Side-chain swaps in a minibinder against a DUF1653 domain

The binder covers a surface of strands and connecting loops on a DUF1653 domain-containing protein from Gammaproteobacteria, where tyrosines and aliphatic side chains lie among a lysine and acidic residues. All structures and binding changes described here are model predictions, not observations.

Target sequence: MSNSPERDNSLERDNSPERTNSPEPDIARGYYQHYKGAYYQVIDLARHSETEEWLVIYRPLYGDSGLWARPATMFAENVTIAGEELARFAFIGSQPPA

Starting binder, 79 residues: SSEEEEDRRVRREMRRYMREVVRDVKRMAERAARRGRSAAASRLEQVRSAARWAARSLPSVRGKPWMEELLREAERMVS

A model of the two together, with the target as the first chain:
Amino acid sequence: MSNSPERDNSLERDNSPERTNSPEPDIARGYYQHYKGAYYQVIDLARHSETEEWLVIYRPLYGDSGLWARPATMFAENVTIAGEELARFAFIGSQPPA
Amino acid sequence: SSEEEEDRRVRREMRRYMREVVRDVKRMAERAARRGRSAAASRLEQVRSAARWAARSLPSVRGKPWMEELLREAERMVS
Repeated sequence: MSNSPERDNSLERDNSPERTNSPEPDIARGYYQHYKGAYYQVIDLARHSETEEWLVIYRPLYGDSGLWARPATMFAENVTIAGEELARFAFIGSQPPA
Repeated sequence: SSEEEEDRRVRREMRRYMREVVRDVKRMAERAARRGRSAAASRLEQVRSAARWAARSLPSVRGKPWMEELLREAERMVS
């Protein structure tokens, strides 16, 4: 898969209530390794102004260093590779990788 | 044997994985160029990082000679 945010289509619009009290996702700010080996930094979490869904705001530590946004549910997904279920983005700490 | 059959399945899956890594690396390099930015890391290093992650994270891939062959193939594709 891409080192940039996954090339998923935008989430389909749903009929969620216009206001939500959904709690902030349990996604730590800090450094992550993607299952394709690249490193990313989660800067912060944000709510989408139109859908109110939680988004993870992150940047790759390589190439294009701009910010990206991904729905928190998609950021936190697992992947299955060679029979192993692993995190799509694995938390490695609050310090940059060595 | 069933062990050899599983190994061939894992090898095919890892070839697909490495091919996807190659496509992503090339796409990122193209995107950076269109935005007037140079890549911070070499394409080779990104492919190597994927192979190291796989060897570290996947017991069925660890130590397999064919994984080194897949890495060399991927390196050629991004060179």

The binder meets this surface with its first two helices and the loop after each. Every swap is in the binder, and each step is compared with the parent, the best design up to that point.

Step 1. V10T, A41G and S57P together are computed to be strongly unfavorable. In the parent, V10 of helix 1 only grazes target A82, S57 of helix 2 grazes target L86, and A41 has no lasting contact. The variant cannot be placed reliably on the target. Such marginal contacts explain little, although glycine and proline could both destabilize helix 2.

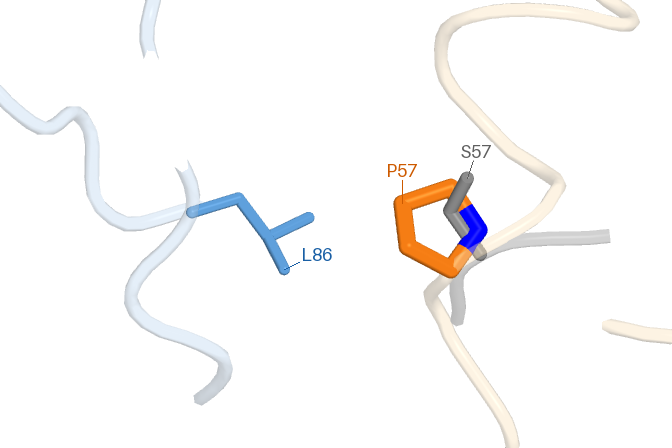
S57P near target L86, with the variant laid onto the parent's pose; old side chains are gray, new ones orange and target residues blue. The close-ups each come from a single predicted structure, whose polar contacts are dashed; the discussion ignores those that don't recur across predictions.

Step 2. The combination Y17N, E20Y and A39L is computed to be highly unfavorable. On helix 1, the parent's Y17 hydrogen-bonds to the backbone of target Y35 and rests against target Y35 and K36, while its E20 forms a salt bridge with that lysine. Binder A39, in a loop, has no steady partner. No dependable pose emerges, plausibly because both the aromatic ring at 17 and the charge at 20 are gone.

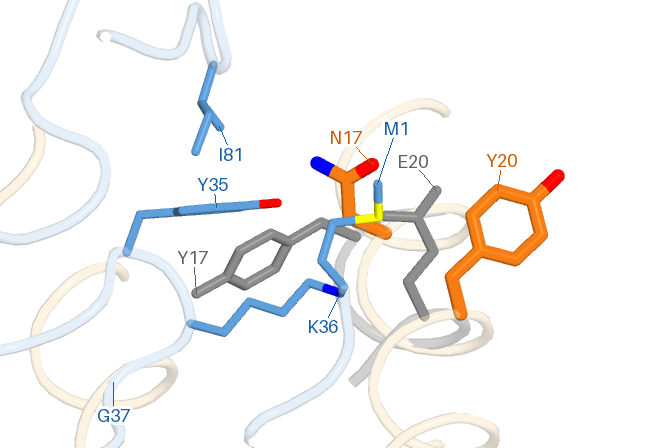
Y17N and E20Y, overlaid on the parent's pose, near target Y35, K36 and G37.

Step 3. A50G is computed to be essentially neutral. Alanine and glycine at this helix 2 position both just brush target K36 and G37, so the methyl group appears to add little. The parent is unchanged.

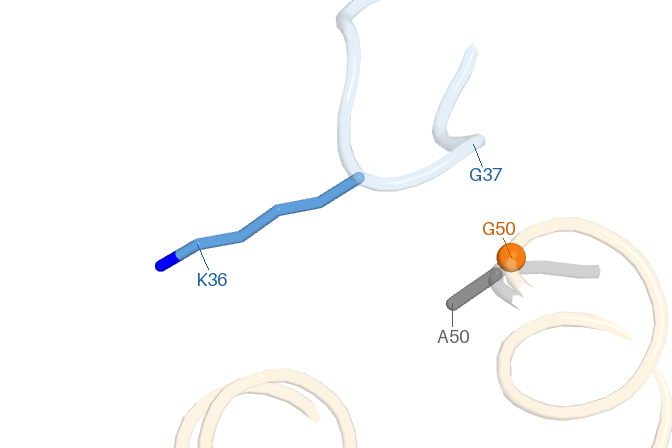
A50G beside target K36 and G37.

Step 4. Combining A39L, S49L and A50G is computed to be favorable. Binder L39 reaches target G63, a contact the alanine lacks. On helix 2, S49 gives up its hydrogen bond to the backbone of target G37, and the leucine lies against target G37 and Y39. Binder G50 still skims target K36 and G37. Glycines leave backbone exposed for a nonpolar side chain to cover, which may suit both leucines. A50G is neutral alone, so the leucines are the likelier source of the gain, but neither is isolated. This variant becomes the parent.

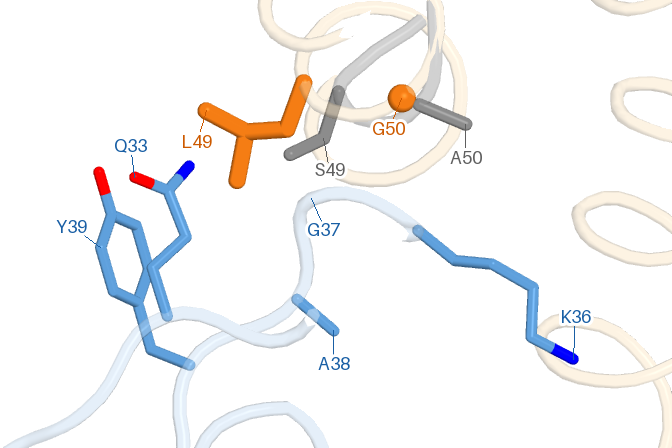
S49L and A50G with target K36, G37 and Y39.

Step 5. With D24W, L49Q and P59H, the change is computed to be unfavorable. On helix 1, the salt bridge from D24 to target K36 gives way to tryptophan packing against target K36, A38 and Y62. Binder Q49 keeps the leucine's partners. In the loop after helix 2, packing of P59 against target E84 is replaced by a backbone hydrogen bond from H59. Binder S60 also hydrogen-bonds to that glutamate, and binder A40 meets target Y62. However, binder Q46 loses target Y62 and binder W53 loses target G37. The new contacts seemingly do not repay the lost charge pair and packing.

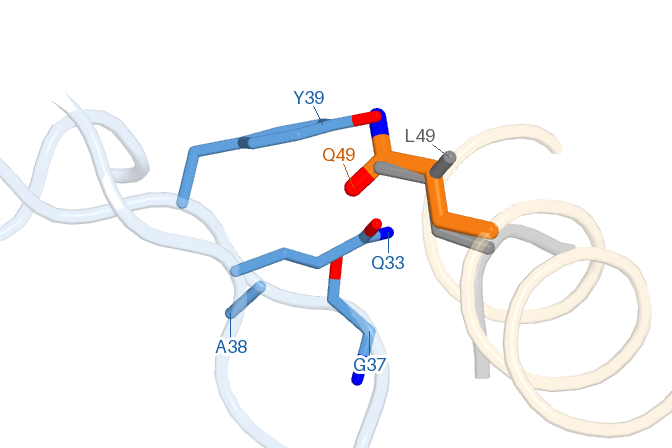
L49Q near target G37, A38 and Y39.

Step 6. On its own, M28D is computed to be favorable. The methionine on helix 1 simply rests against target Y62, whereas the aspartate keeps that contact and adds a hydrogen bond. A carboxylate is a good acceptor for a tyrosine hydroxyl, which probably accounts for the gain. D28 is carried forward in the new parent.

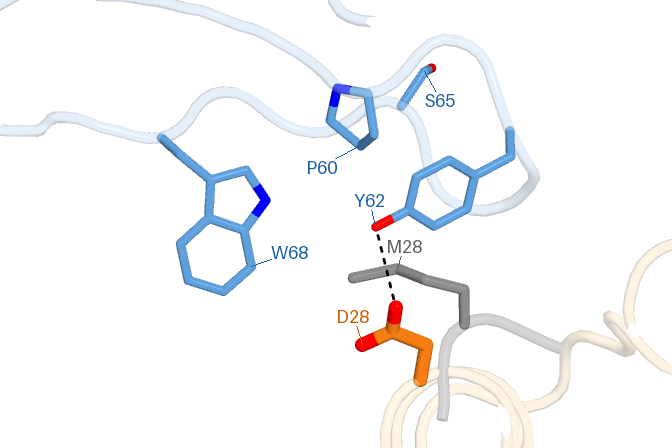
M28D among target P60, Y62, S65 and W68.

Step 7. V10I, E13M and L49H are computed to be very unfavorable as a set. Binder I10, like the valine, hardly reaches target A82. On helix 1, E13 hydrogen-bonds to the backbone of that alanine, while methionine only packs there. Binder H49 touches target G37 and bonds to its backbone but loses target Y39. Binder Y17 and R31 gain hydrogen bonds to the backbones of target K36 and S65, respectively, yet binder W53 parts from target I81. The added polar contacts appear a poor exchange for what is lost.

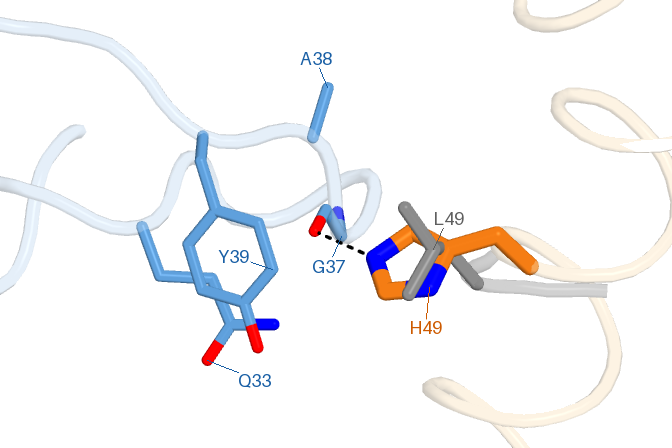
L49H near target Q33, G37 and Y39.

Step 8. The swaps D28W, L58V and P59F are computed to be strongly unfavorable. The parent's D28 hydrogen-bonds to target Y62, its loop residue L58 lies against target I81, A82 and E84, and its P59 also meets that glutamate. The variant has no reliable pose. Loss of the carboxylate, the shorter reach of valine or a loop loosened without proline could each contribute.

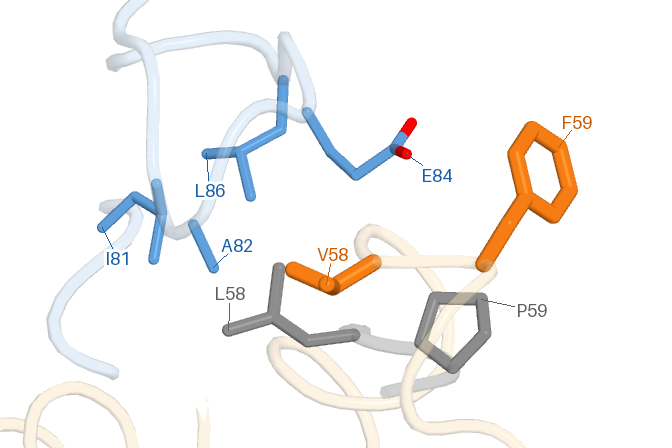
L58V and P59F with target I81, A82, E84 and L86.

Step 9. A large unfavorable change is computed for V21K, D24Q and L58M. In the parent, V21 of helix 1 packs against target K36, D24 pairs with its charge, and L58 covers the region around target I81. The variant's placement is uncertain. Adding a positive charge beside the target lysine while removing a negative one is a likely cause, though the methionine's share is unknown.

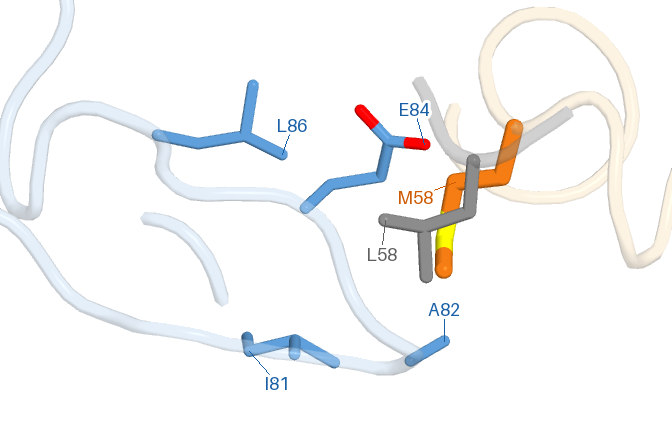
L58M, superimposed on the parent's pose, near target I81, A82 and E84.

Step 10. Together, D28Q, L39F and L49R are computed to be markedly unfavorable. Binder Q28 still touches target Y62 but lacks the aspartate's hydrogen bond. Binder F39 adds target Y62 to the contact with target G63, and binder R49 retains target G37 and Y39. The missing hydrogen bond fits step 6, but these modest contact changes do not readily explain so large a drop.

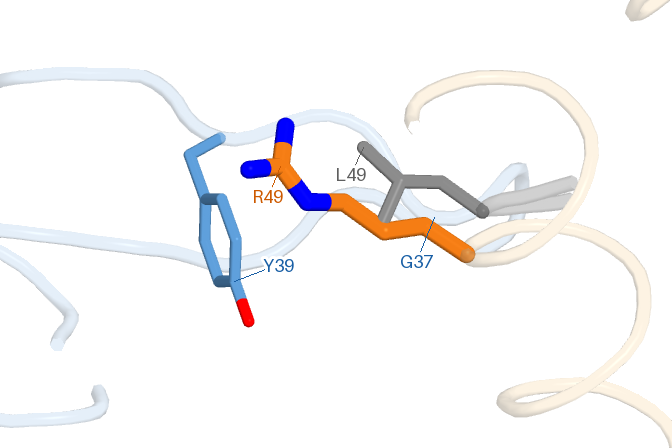
L49R beside target G37 and Y39.

Step 11. V10Q, L39N and L49D are computed to be unfavorable by a wide margin. Binder Q10 loses the faint touch on target A82, and binder N39 no longer holds target G63. Binder D49 stays against target G37 and Y39, while binder W53 loses target I81. Polar groups seem poor substitutes for nonpolar packing here, and a partly buried aspartate may be costly to strip of water.

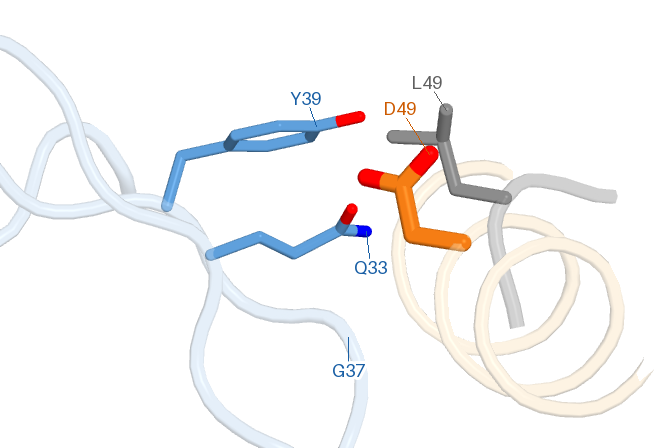
L49D with target Q33, G37 and Y39.

Step 12. The single swap V21A is computed to be severely unfavorable. The parent's valine packs against target K36, and with alanine no trustworthy pose is found. Valine probably supports the lysine's aliphatic stem while binder E20 and D24 engage its charged tip, a role for which a methyl group may be too small.

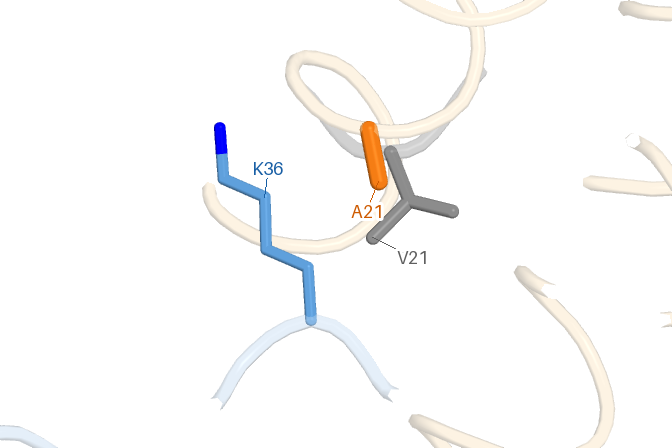
V21A, laid onto the parent's pose, beside target K36.

Step 13. By itself, L49F is computed to be highly unfavorable. Leucine fits against target G37 and Y39, but the phenylalanine variant has no well-defined placement. Both side chains are nonpolar, so shape is the likely difference: a rigid ring may not fit this spot.

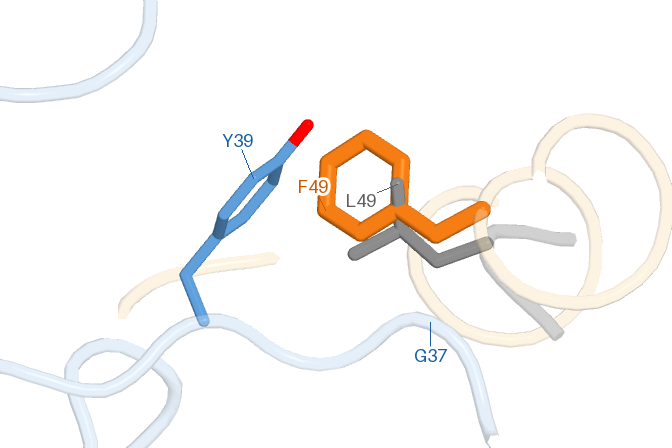
L49F near target G37 and Y39.

Step 14. For V21Y, W53H and L58S, the computed effect is strongly unfavorable. The parent's W53, on helix 2, spans target Q33, Y35, G37, I81 and L86, with its L58 also on target I81 and its V21 on target K36. The variant cannot be positioned with confidence. Histidine and serine offer much less nonpolar surface, and tyrosine may crowd the lysine, but their effects cannot be separated.

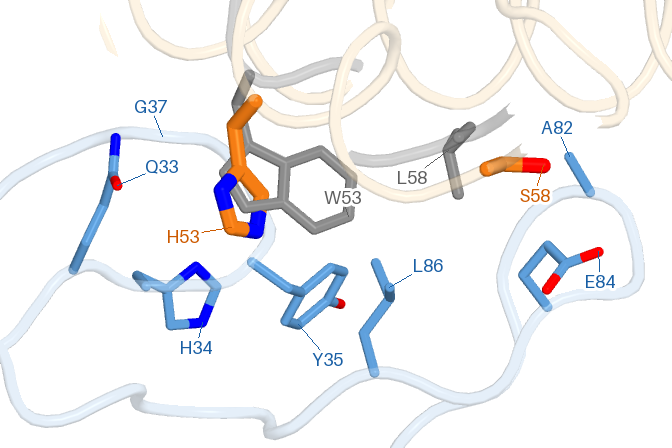
W53H and L58S with target Q33, Y35, G37, A82 and L86.

Step 15. The set V10R, E13Y and L49V is computed to be very unfavorable. The parent's V10 grazes target A82, its E13 bonds to that residue's backbone, and its L49 covers target G37 and Y39. No convincing pose remains. Tyrosine may be unable to reproduce the glutamate's hydrogen bond, and valine is shorter than leucine and less suited to a helix.

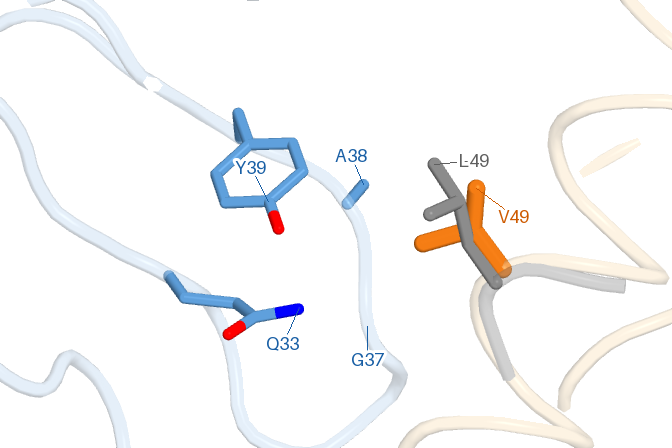
L49V near target G37, A38 and Y39.

Step 16. Taken together, M14L, V21T and G50W are computed to be sharply unfavorable. In the parent, M14 of helix 1 skims target I81 and A82, V21 rests on target K36, and G50 lies close to target K36 and G37. The variant's pose is unresolved. Tryptophan may clash where alanine and glycine both fit, and threonine makes the lysine's support more polar.

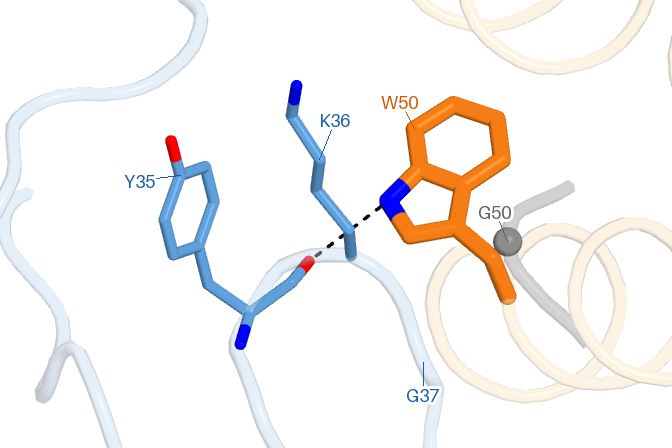
G50W beside target Y35, K36 and G37.

Step 17. R9W, E13D and P59E are computed to be heavily unfavorable. The parent's R9, on helix 1, only brushes target A82, its E13 bonds to the backbone there, and its P59 sits against target E84. The variant yields no credible pose. Aspartate may be too short for that hydrogen bond, and binder E59 could repel the target glutamate.

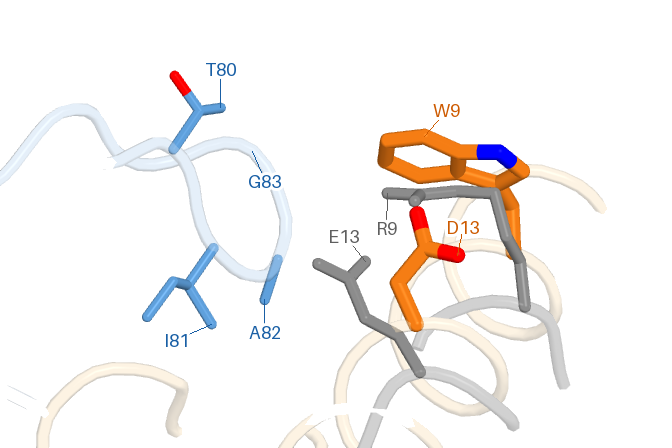
E13D and R9W, overlaid on the parent's pose, near target I81, A82 and G83.

The best design is that of step 6, carrying M28D, A39L, S49L and A50G. It has a confidently modelled interface and is predicted to bind better than the starting design.

Final binder: SSEEEEDRRVRREMRRYMREVVRDVKRDAERAARRGRSLAASRLEQVRLGARWAARSLPSVRGKPWMEELLREAERMVS

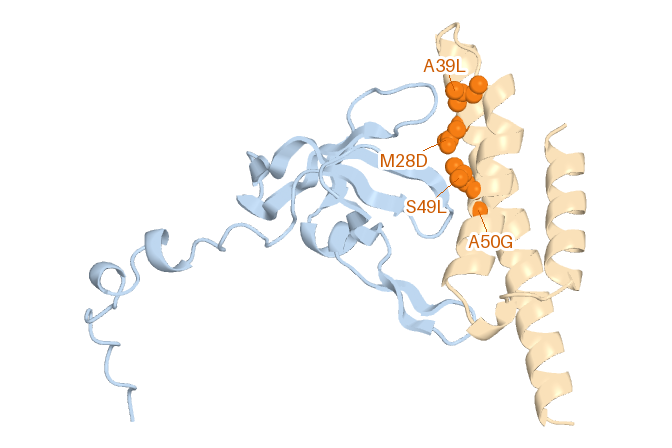
The final complex, with the target pale blue, the binder pale orange and side chains that differ from the start as orange spheres.

The predictions favor a binder that surrounds target K36 with acids at 20 and 24, tyrosine at 17 and valine at 21. They also favor aspartate at binder 28 to hydrogen-bond with target Y62, leucine at 49 over target G37 and Y39, and leucine at 39 against target G63. The residues at 21, 28 and 49 are supported by single swaps, whereas the others rest on combined swaps and modelled contacts. Binder W53 and L58 supply broad nonpolar packing around target I81, flanked by binder E13 on the backbone of target A82 and binder P59 against target E84. Binder R37 pairs with target D64, though it is never varied, and position 50 accepts alanine or glycine.

The clearest things to avoid are alanine at binder 21 and phenylalanine at 49. Less directly, the predictions discourage removing the acids beside target K36, shrinking binder 53 or 58, placing polar groups at 49 and adding bulk at 50.